Q: What is the target?

A: An F5/8 type C domain-containing protein from Panheteroptera, or possibly one domain of it. The binder is an antibody Fv.

Q: Take these as the starting sequences.
Target: MDLINNISVSSVLNRDSKTFGKKNIIDGSSDTCWHSAEGTPQWVKFSFKEDVTIKGFEIQFQGGFAGKQCTFKNHTAHNEEEQFYSEDINGVQKFLLTKPMAGNIFSFHFETSTDFFGRIVIYGVKFLFDDS
Binder: VH: EVQLQESGPSLVKPSQTLSLTCSVTGDTISGGYWSWIRKFPGNKLEYMGYIILFGVTEYHPSLKSRISITRDTSKNQHYLQLSSVTTEDTATYYCANLSRGYWGEGTLVTVSA VL: DIVLTQSPATLSVTPGDSVSLSCRASQSVDNKLHWYQQKSHESPRLLIKYASERLSGIPSRFSGSGSGTDFTLSINSVETEDFGMYFCQQSEGDQYTFGGGTKLEIK

Backbone model:
């Protein structure tokens, strides 16, 4: 939370940032969410105040609006990236990277969604840091 | 299997409120787009509005003054109310979830004196 | 609202014919144009999403094309089960809208 400098997103449903905006991704509440507009791909970009090493992450989607074909990208180091596939469930899903990624700008890209119209709904994202 | 079923009166008098219920089985309504669509005589379709997460609604501007979509997640139902109806509101009413391709069977509502 | 104009209003064909149904938007909808089939006494069924993406279980004789303002649904070798109404629907605008429909009927 306090390590994150900025969040940006591809879109917000009806441009209603108060209800569905990007800040809801990291506010620690499962009662708030980011809700994208329709279309593919959808993405979330995080910038950190300083370099971090990420070994994994946890994401909570809304069932029916979950990412299917997803990519986690490191923009700091030659577009280092890893694909992951999420389940269409409401529960928190944990993903471990095959190698930790070091940098300060990362993004999630949701190439497809379980919604016919490409929308993504995220209640929260939590990064798993490598302490070294 | 997901099923959507409309229910309510098939005849409503002008100036009254049209009230319909959509009962959903096979999925929970708490997270989806639950909408109402009507088909007029002559096959014109109109998307009336929806209800989603947190009870947030969005309505077609032409209906905004007289439409209400609500839900009861404990009964897994959502509801349409359309006030001050006229004969021009005669249509087949569908509940739907377009993001998943779910449609109810539709119910004809006739507005007649 | 974005107006969708479908043509022709009625298309009379013999089974085995190939046909094209037109949908024109009053302004660009990019690729956010979807095609539905509605048979008599049934609810609408989504055939094609995003101009050309056929849904699972839809026969390969159905195909969609176009972008921007001009869209086409093609049916190669119409079968007797294909007769009914066809609607386009756009999802680009703030409000979803449907076209007026094309009736596909037996000659």
């Amino acid at each position: 939370m306090d390590l994150i400098n900025n969040i940006s997103v591809s879109s917000v449903l009806n441009r209603d940032s108060k209800t569905f905006g990007k800040k809801n991704i990291i506010d620690g509440s499962s009662d708030t969410c980011w809700h994208s507009a329709e279309g593919t791909p959808q993405w979330v970009k995080f910038s950190f105040k300083e370099d971090v090493t990420i070994k994994g992450f946890e994401i909570q989607f809304q069932g029916g609006f979950a990412g299917k074909q997803c990519t986690f990208k490191n923009h700091t180091a030659h577009n280092e990236e890893e694909q992951f596939y999420s389940e269409d469930i409401n529960g928190v899903q944990k993903f471990l990277l095959t190698k930790p990624m070091a940098g300060n700008i990362f993004s999630f890209h949701f190439e497809t969604s379980t919604d016919f119209f490409g929308r993504i709904v995220i209640y929260g994202v939590k990064f798993l840091f490598d302490d070294s | 299997e997901v099923q959507l079923q409309e229910s309510g009166p098939s005849l409503v008098k002008p100036s009254q409120t049209l009230s319909l219920t959509c009962s959903v089985t096979g999925d929970t309504i708490s997270g989806g787009y639950w909408s109402w669509i009507r088909k007029f005589p002559g096959n014109k379709l109109e998307y009336m509005g929806y209800i989603i997460l947190f009870g947030v609604t969005e309505y077609h501007p032409s209906l905004k003054s007289r439409i209400s979509i609500t839900r009861d997640t404990s009964k897994n139902q959502h509801y349409l109310q359309l006030s001050s109806v006229t004969t021009e509101d005669t249509a087949t009413y569908y509940c739907a979830n377009l993001s998943r391709g779910y449609w109810g069977e539709g119910t004809l509502v006739t507005v007649s004196a | 609202d974005i107006v969708l104009t479908q043509s022709p209003a009625t298309l009379s064909v013999t089974p085995g014919d190939s046909v094209s149904l037109s949908c024109r938007a009053s302004q660009s909808v990019d690729n956010k144009l979807h095609w539905y089939q509605q048979k008599s006494h049934e609810s609408p069924r989504l055939l094609i999403k995003y101009a050309s993406e056929r849904l699972s279980g839809i026969p390969s004789r159905f195909s969609g094309s176009g972008s921007g303002t001009d869209f086409t649904l093609s049916i190669n070798s119409v079968e007797t089960e294909d007769f009914g109404m066809y609607f386009c629907q756009q999802s680009e605008g703030d409000q979803y809208t449907f076209g007026g429909g094309t009736k596909l009927e037996i000659k």
Where is the site?

A: Mostly on loops, including D31–H35, E38, Q62–F65, D88, N90 and D115–R119, plus helical F20. Numbering is sequential along each chain. Binder residues are marked VH or VL, and unmarked ones are the target's. All structures and binding effects here come from computation, not measurement.

Q: VH V56, in CDR-H2, rests against F20. How does VH V56L affect affinity?

A: No discernible effect is predicted, so the starting design remains the baseline. Leucine also rests against F20, apparently doing the same hydrophobic job, though VL Y96 loses its hydrogen bond to E38.

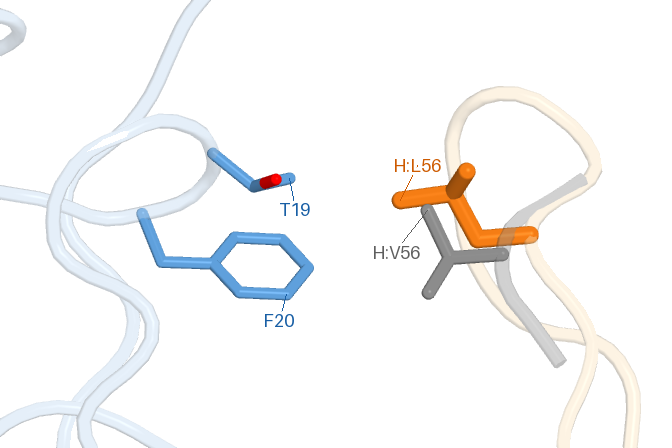
VH V56L beside T19 and F20, with the old side chain gray, the new one orange and target residues blue. Throughout, dashed lines are the polar contacts of just the one model drawn; the discussion ignores those that don't recur across predictions.

Q: VH G31, in CDR-H1, grazes Q62 and F65, and VH L53, in CDR-H2, lies against Q62. Is VH G31H/L53K tighter, looser or the same?

A: Far looser in the prediction, and the baseline stays. No reliable pose emerges, so contacts cannot explain it, and neither substitution can be singled out.

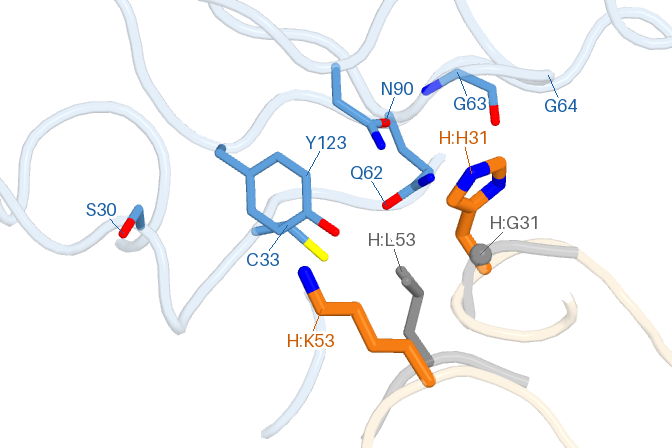
VH G31H/L53K laid onto the baseline's pose, with target S30, C33, Q62, G63, G64, N90 and Y123.

Q: VL S91, in CDR-L3, hydrogen-bonds to E38. Is VL S91R good or bad for binding?

A: Very good, as modelled, and it becomes the baseline. Arginine forms a salt bridge with E38 and lies against F117, while VL Y50 gains a hydrogen bond to the G39 backbone. These gains probably outweigh the like charge of nearby R119.

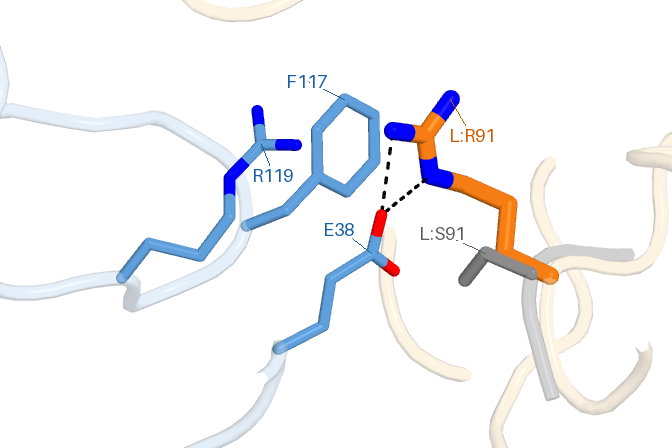
VL S91R with E38, F117 and R119.

Q: VH L53 now only brushes F20, C33, Q62, V121 and Y123, while VH V56 sits on F20. Would you expect VH L53Y/V56M to help engagement?

A: No, it should hinder it, so the baseline stands. Tyrosine meets Q62 and Y123, and methionine keeps F20. But VH I52 leaves F20, and hydrogen bonds from VH Y50 to N14 and VL Y96 to E38 disappear. Together, the larger side chains may shift the fit.

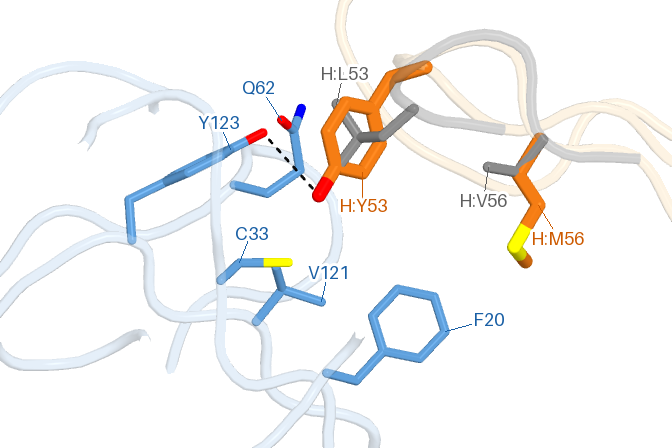
VH L53Y/V56M with F20, C33, Q62, V121 and Y123, the old binder laid onto the new pose.

Q: VH G31 has only glancing contact with Q62 and F65. What is the consequence of VH G31N?

A: None is predicted, and it is not kept. Asparagine lies against Q62 and hydrogen-bonds to N90 and Y123, while VH Y50 loses N14. The new bonds may merely replace bonds to water.

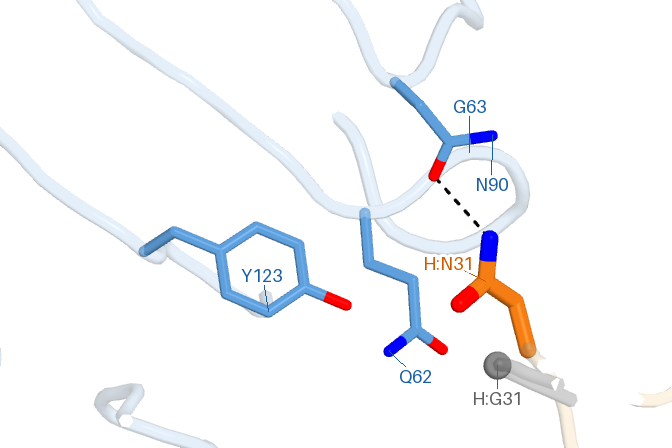
VH G31N with Q62, G63, N90 and Y123.

Q: VH F54, in CDR-H2, nestles against F20, D31, T32 and C33. What does VH F54L do to affinity?

A: Predicted affinity decreases, and the baseline holds. Leucine only skims T19, F20 and D31, and the bond from VH Y50 to N14 goes. Looser packing around F20 may be the cost.

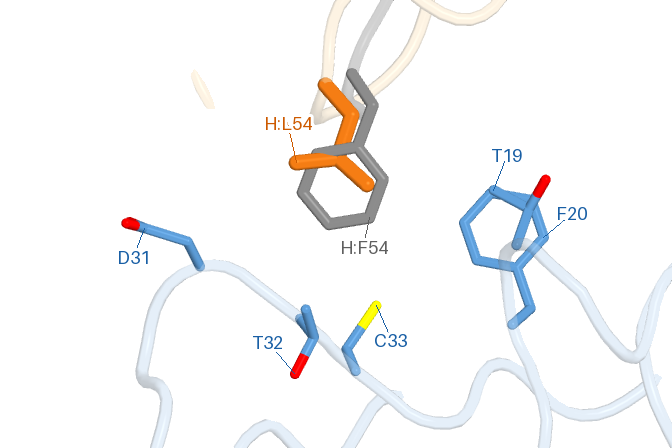
VH F54L with T19, F20, D31, T32 and C33.

Q: VH Y50, in CDR-H2, hydrogen-bonds to N14. What is the verdict on VH Y50T?

A: Looser, by prediction, so it is dropped. Threonine makes no lasting contact and is probably too short to reach. The bonds from VL Y50 to G39 and VL Y96 to E38 also vanish.

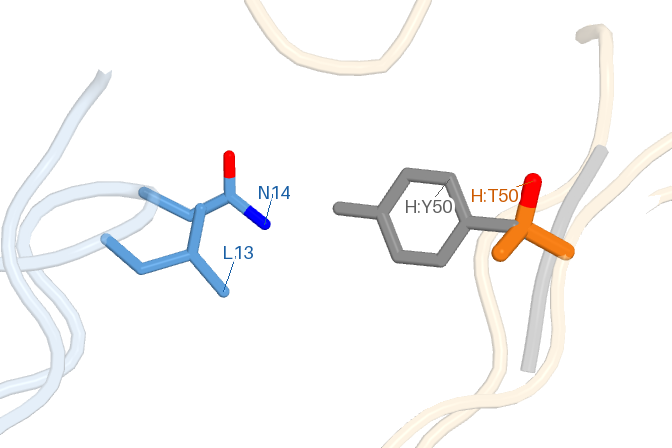
VH Y50T with L13 and N14.

Q: VH S99, in CDR-H3, touches F65 and shares a backbone hydrogen bond with F116. Is VH S99G good or bad?

A: Good, as computed, and this is the new baseline. Glycine keeps the backbone bond, and framework residue VL L46 gains contact with F117. Removing the side chain may let the target's aromatic loop settle more snugly.

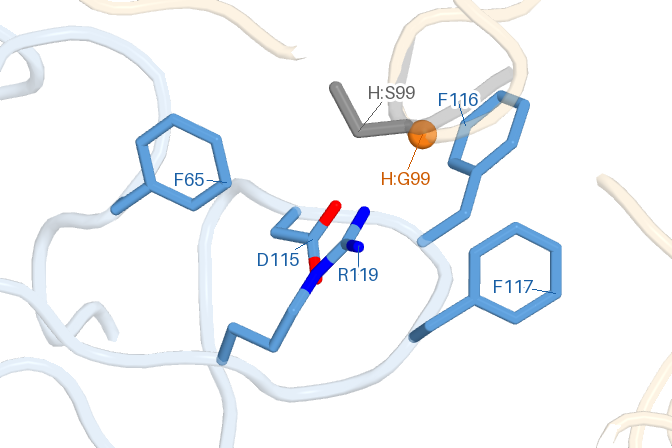
VH S99G with F65, D115, F116, F117 and R119.

Q: VH G99 holds F116 through its backbone. Should VH G99R help?

A: No, it should hinder engagement severely, so glycine stays. The variant has no dependable pose, but a long, positive side chain plausibly crowds a tight spot near R119.

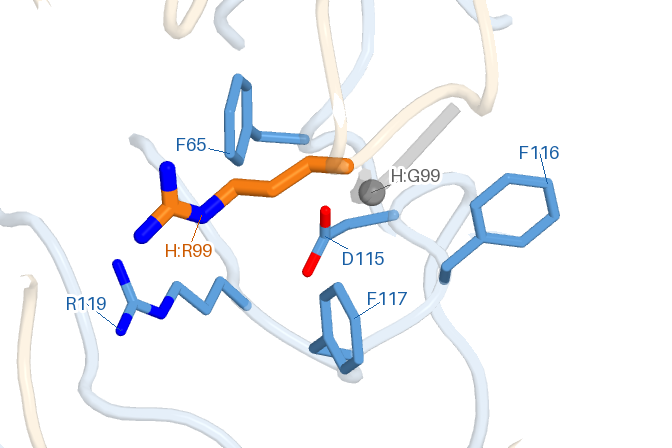
VH G99R with F65, D115, F116, F117 and R119.

Q: Neither VH I29, in CDR-H1, nor VL D94, in CDR-L3, steadily touches the target. A verdict on VH I29T/VL D94E?

A: Improvement, in the model, and both enter the baseline. The threonine's backbone hydrogen-bonds to Q62 and N90, and the residue lies against G63. The glutamate stays out of steady contact. A repositioned CDR-H1 could explain the gain, but neither substitution is tested alone.

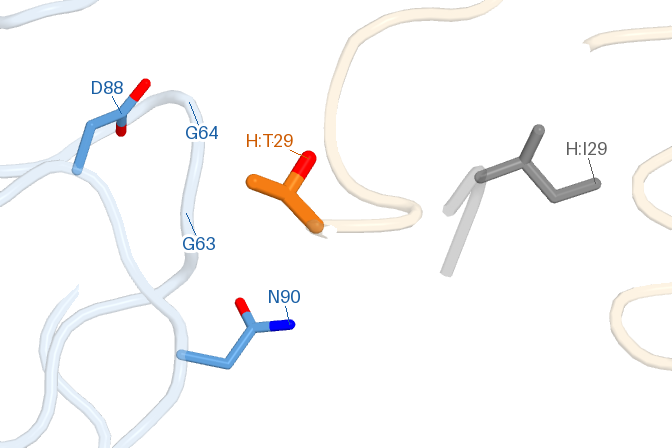
VH I29T with G63, G64, D88 and N90, the old binder laid onto the new pose.

Q: VH G32, in CDR-H1, grazes F65. How does VH G32D affect affinity?

A: Predicted affinity is about unchanged, and the baseline stays. Aspartate finds no steady partner. The backbone bond to N90 passes from VH T29 to VH T28, perhaps an even trade.

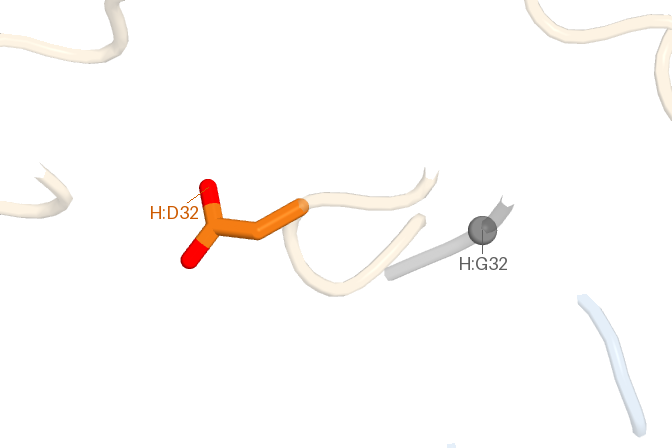
VH G32D, the old binder laid onto the new pose, with no target residue close enough to draw.

Q: VH F54 still covers F20, D31, T32 and C33. Is VH F54P tighter, looser or the same?

A: The same, as modelled, and it is not adopted. Proline keeps only F20. VH T29 loses its bonds to Q62 and N90, but VH S30 bonds to N90 and VH G31 to the G63 backbone. That rearrangement may compensate, so an aromatic ring seems not to be essential here.

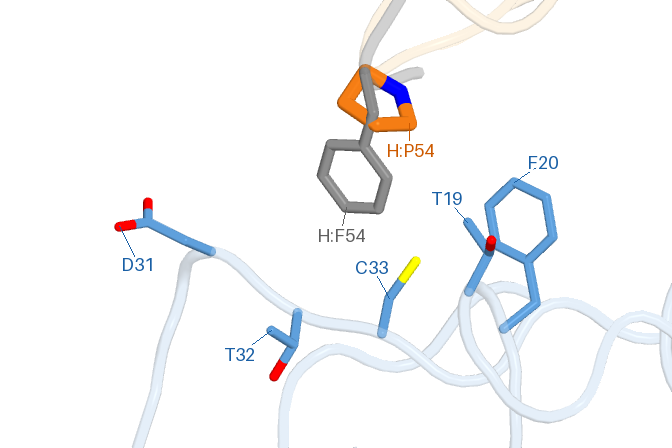
VH F54P with T19, F20, D31, T32 and C33.

Q: VH L53 lies against Q62, and VH L98, in CDR-H3, brushes F116 and F117. Is VH L53P/L98F good or bad?

A: Very bad, by prediction, so the baseline stands. Proline has no steady contact, and phenylalanine still only brushes the same rings. VH F54 trades T32 for Y123. Proline might distort CDR-H2, or phenylalanine might crowd the binder's interior, but the contacts do not settle it.

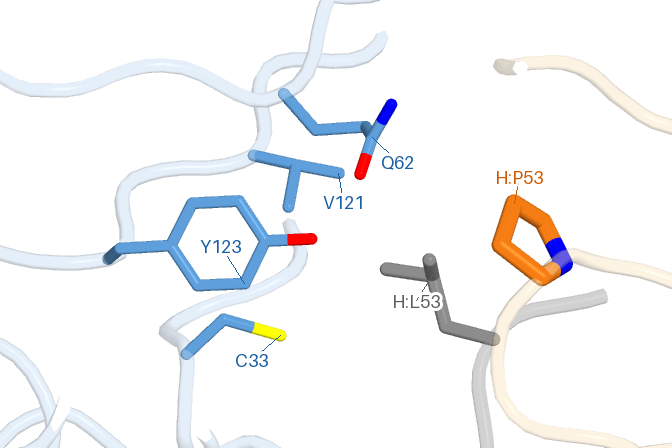
VH L53P with C33, Q62, V121 and Y123.

Q: VH F54 sits on F20 and D31–C33, while VL R91 pairs with E38 and touches F117. Would you expect VH F54L/VL R91S to help?

A: No, it should hinder engagement greatly, and it is set aside. Leucine retains F20 and C33. Serine hydrogen-bonds to E38, but the salt bridge and F117 contact are gone. Both losses probably matter, since the earlier single substitutions favor phenylalanine over leucine and arginine over serine.

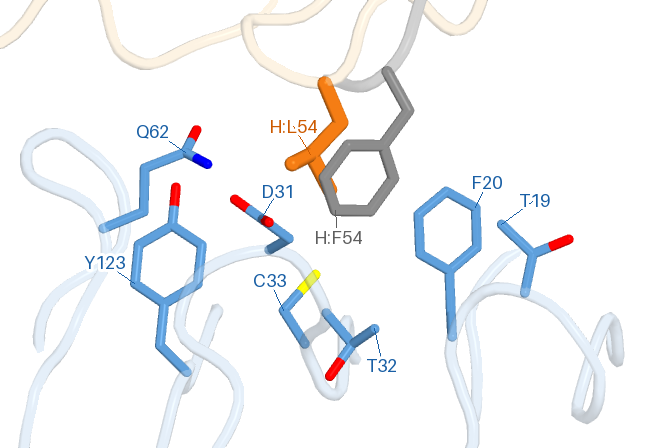
VH F54L with T19, F20, D31, T32, C33, Q62 and Y123.

Q: VH Y33, in CDR-H1, hydrogen-bonds to H35 and fits against L13, H35, F65 and R119. A verdict on VH Y33R?

A: Decline, as computed, so tyrosine stays. Arginine loses those interactions and puts a positive charge near R119. Lost ring packing and repulsion are both likely costs.

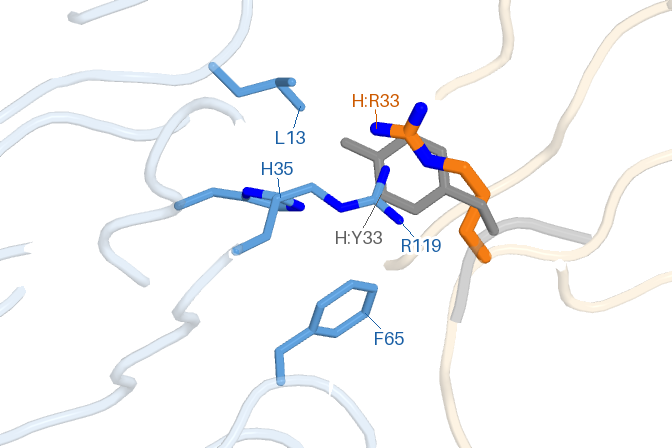
VH Y33R with L13, H35, F65 and R119.

Q: VH G101, in CDR-H3, lightly touches F116. What does VH G101F do to affinity?

A: Predicted affinity falls sharply, and the baseline holds. The new ring meets F116, but VL L46 loses both F116 and F117. The added bulk seems to displace packing that already works.

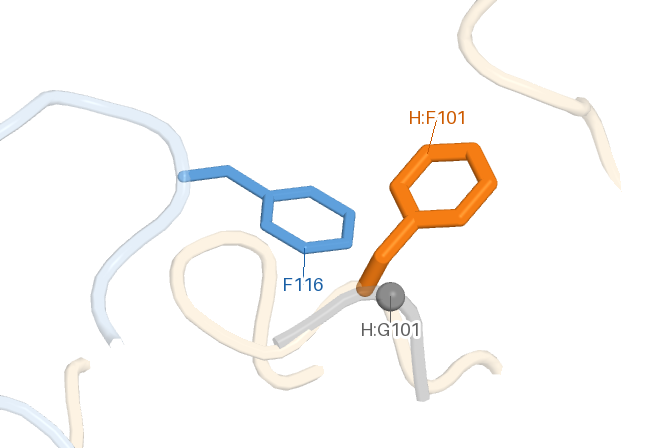
VH G101F with F116.

Q: VH S30, in CDR-H1, grazes Q62, and VH E58, in CDR-H2, has no steady contact. What is the verdict on VH S30G/E58Y?

A: Tighter, in the prediction, and both join the baseline. Glycine still grazes Q62, and tyrosine has no steady partner. The contacts do not explain the gain or assign it to either substitution.

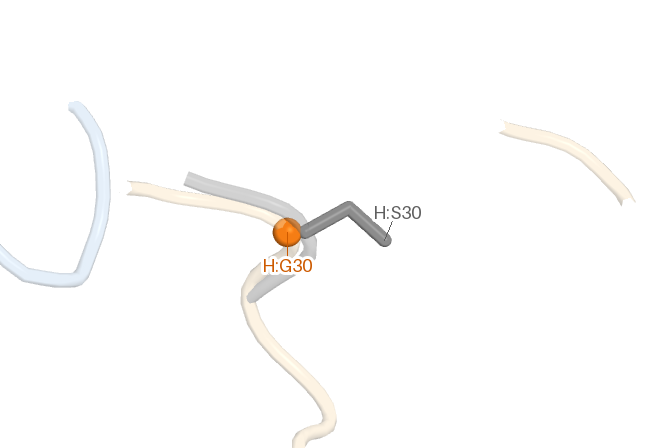
VH S30G, with no target residue close enough to draw.

Q: Which design is best overall?

A: The one carrying VH I29T/S30G/E58Y/S99G and VL S91R/D94E. It is predicted to bind far better than the start, with a confidently modelled interface.
Its sequence: VH: EVQLQESGPSLVKPSQTLSLTCSVTGDTTGGGYWSWIRKFPGNKLEYMGYIILFGVTYYHPSLKSRISITRDTSKNQHYLQLSSVTTEDTATYYCANLGRGYWGEGTLVTVSA VL: DIVLTQSPATLSVTPGDSVSLSCRASQSVDNKLHWYQQKSHESPRLLIKYASERLSGIPSRFSGSGSGTDFTLSINSVETEDFGMYFCQQREGEQYTFGGGTKLEIK

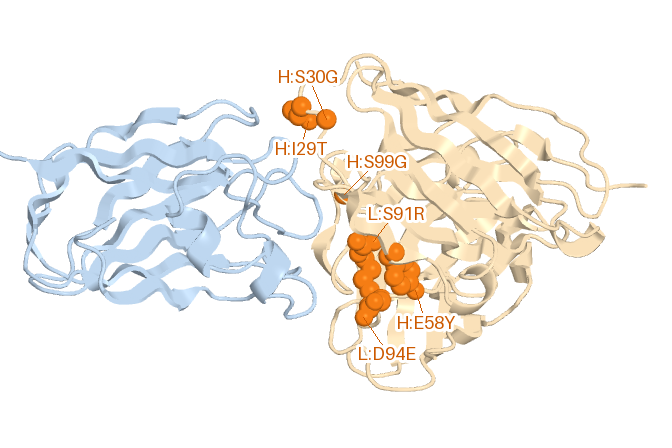
The final complex, with the target pale blue, the binder pale orange and side chains differing from the start as orange spheres.

Q: What does this target want from a binder?

A: The predictions favor positive charge facing its acids: VL R91 at E38, and VH R100, never varied, at D88. They favor an uncrowded cradle for F116 and F117, with glycine at VH 99 and VH 101 beside VL H34, L46, K49, Y50 and L55. Tyrosine suits VH 33, against H35, F65 and R119, and is preferred to threonine at VH 50.

F20 takes hydrophobic cover from VH I52, F54 and V56, with proline tolerated at VH 54 and leucine at VH 56. Q62 and N90 accept backbone hydrogen bonds from VH T29.

The predictions disfavor arginine at VH 33 or VH 99, bulk at VH 101 and leucine at VH 54. Every variant replacing VH L53 also fares worse, though always alongside another substitution. A new contact alone is no promise of tighter predicted binding, especially when it displaces an existing one.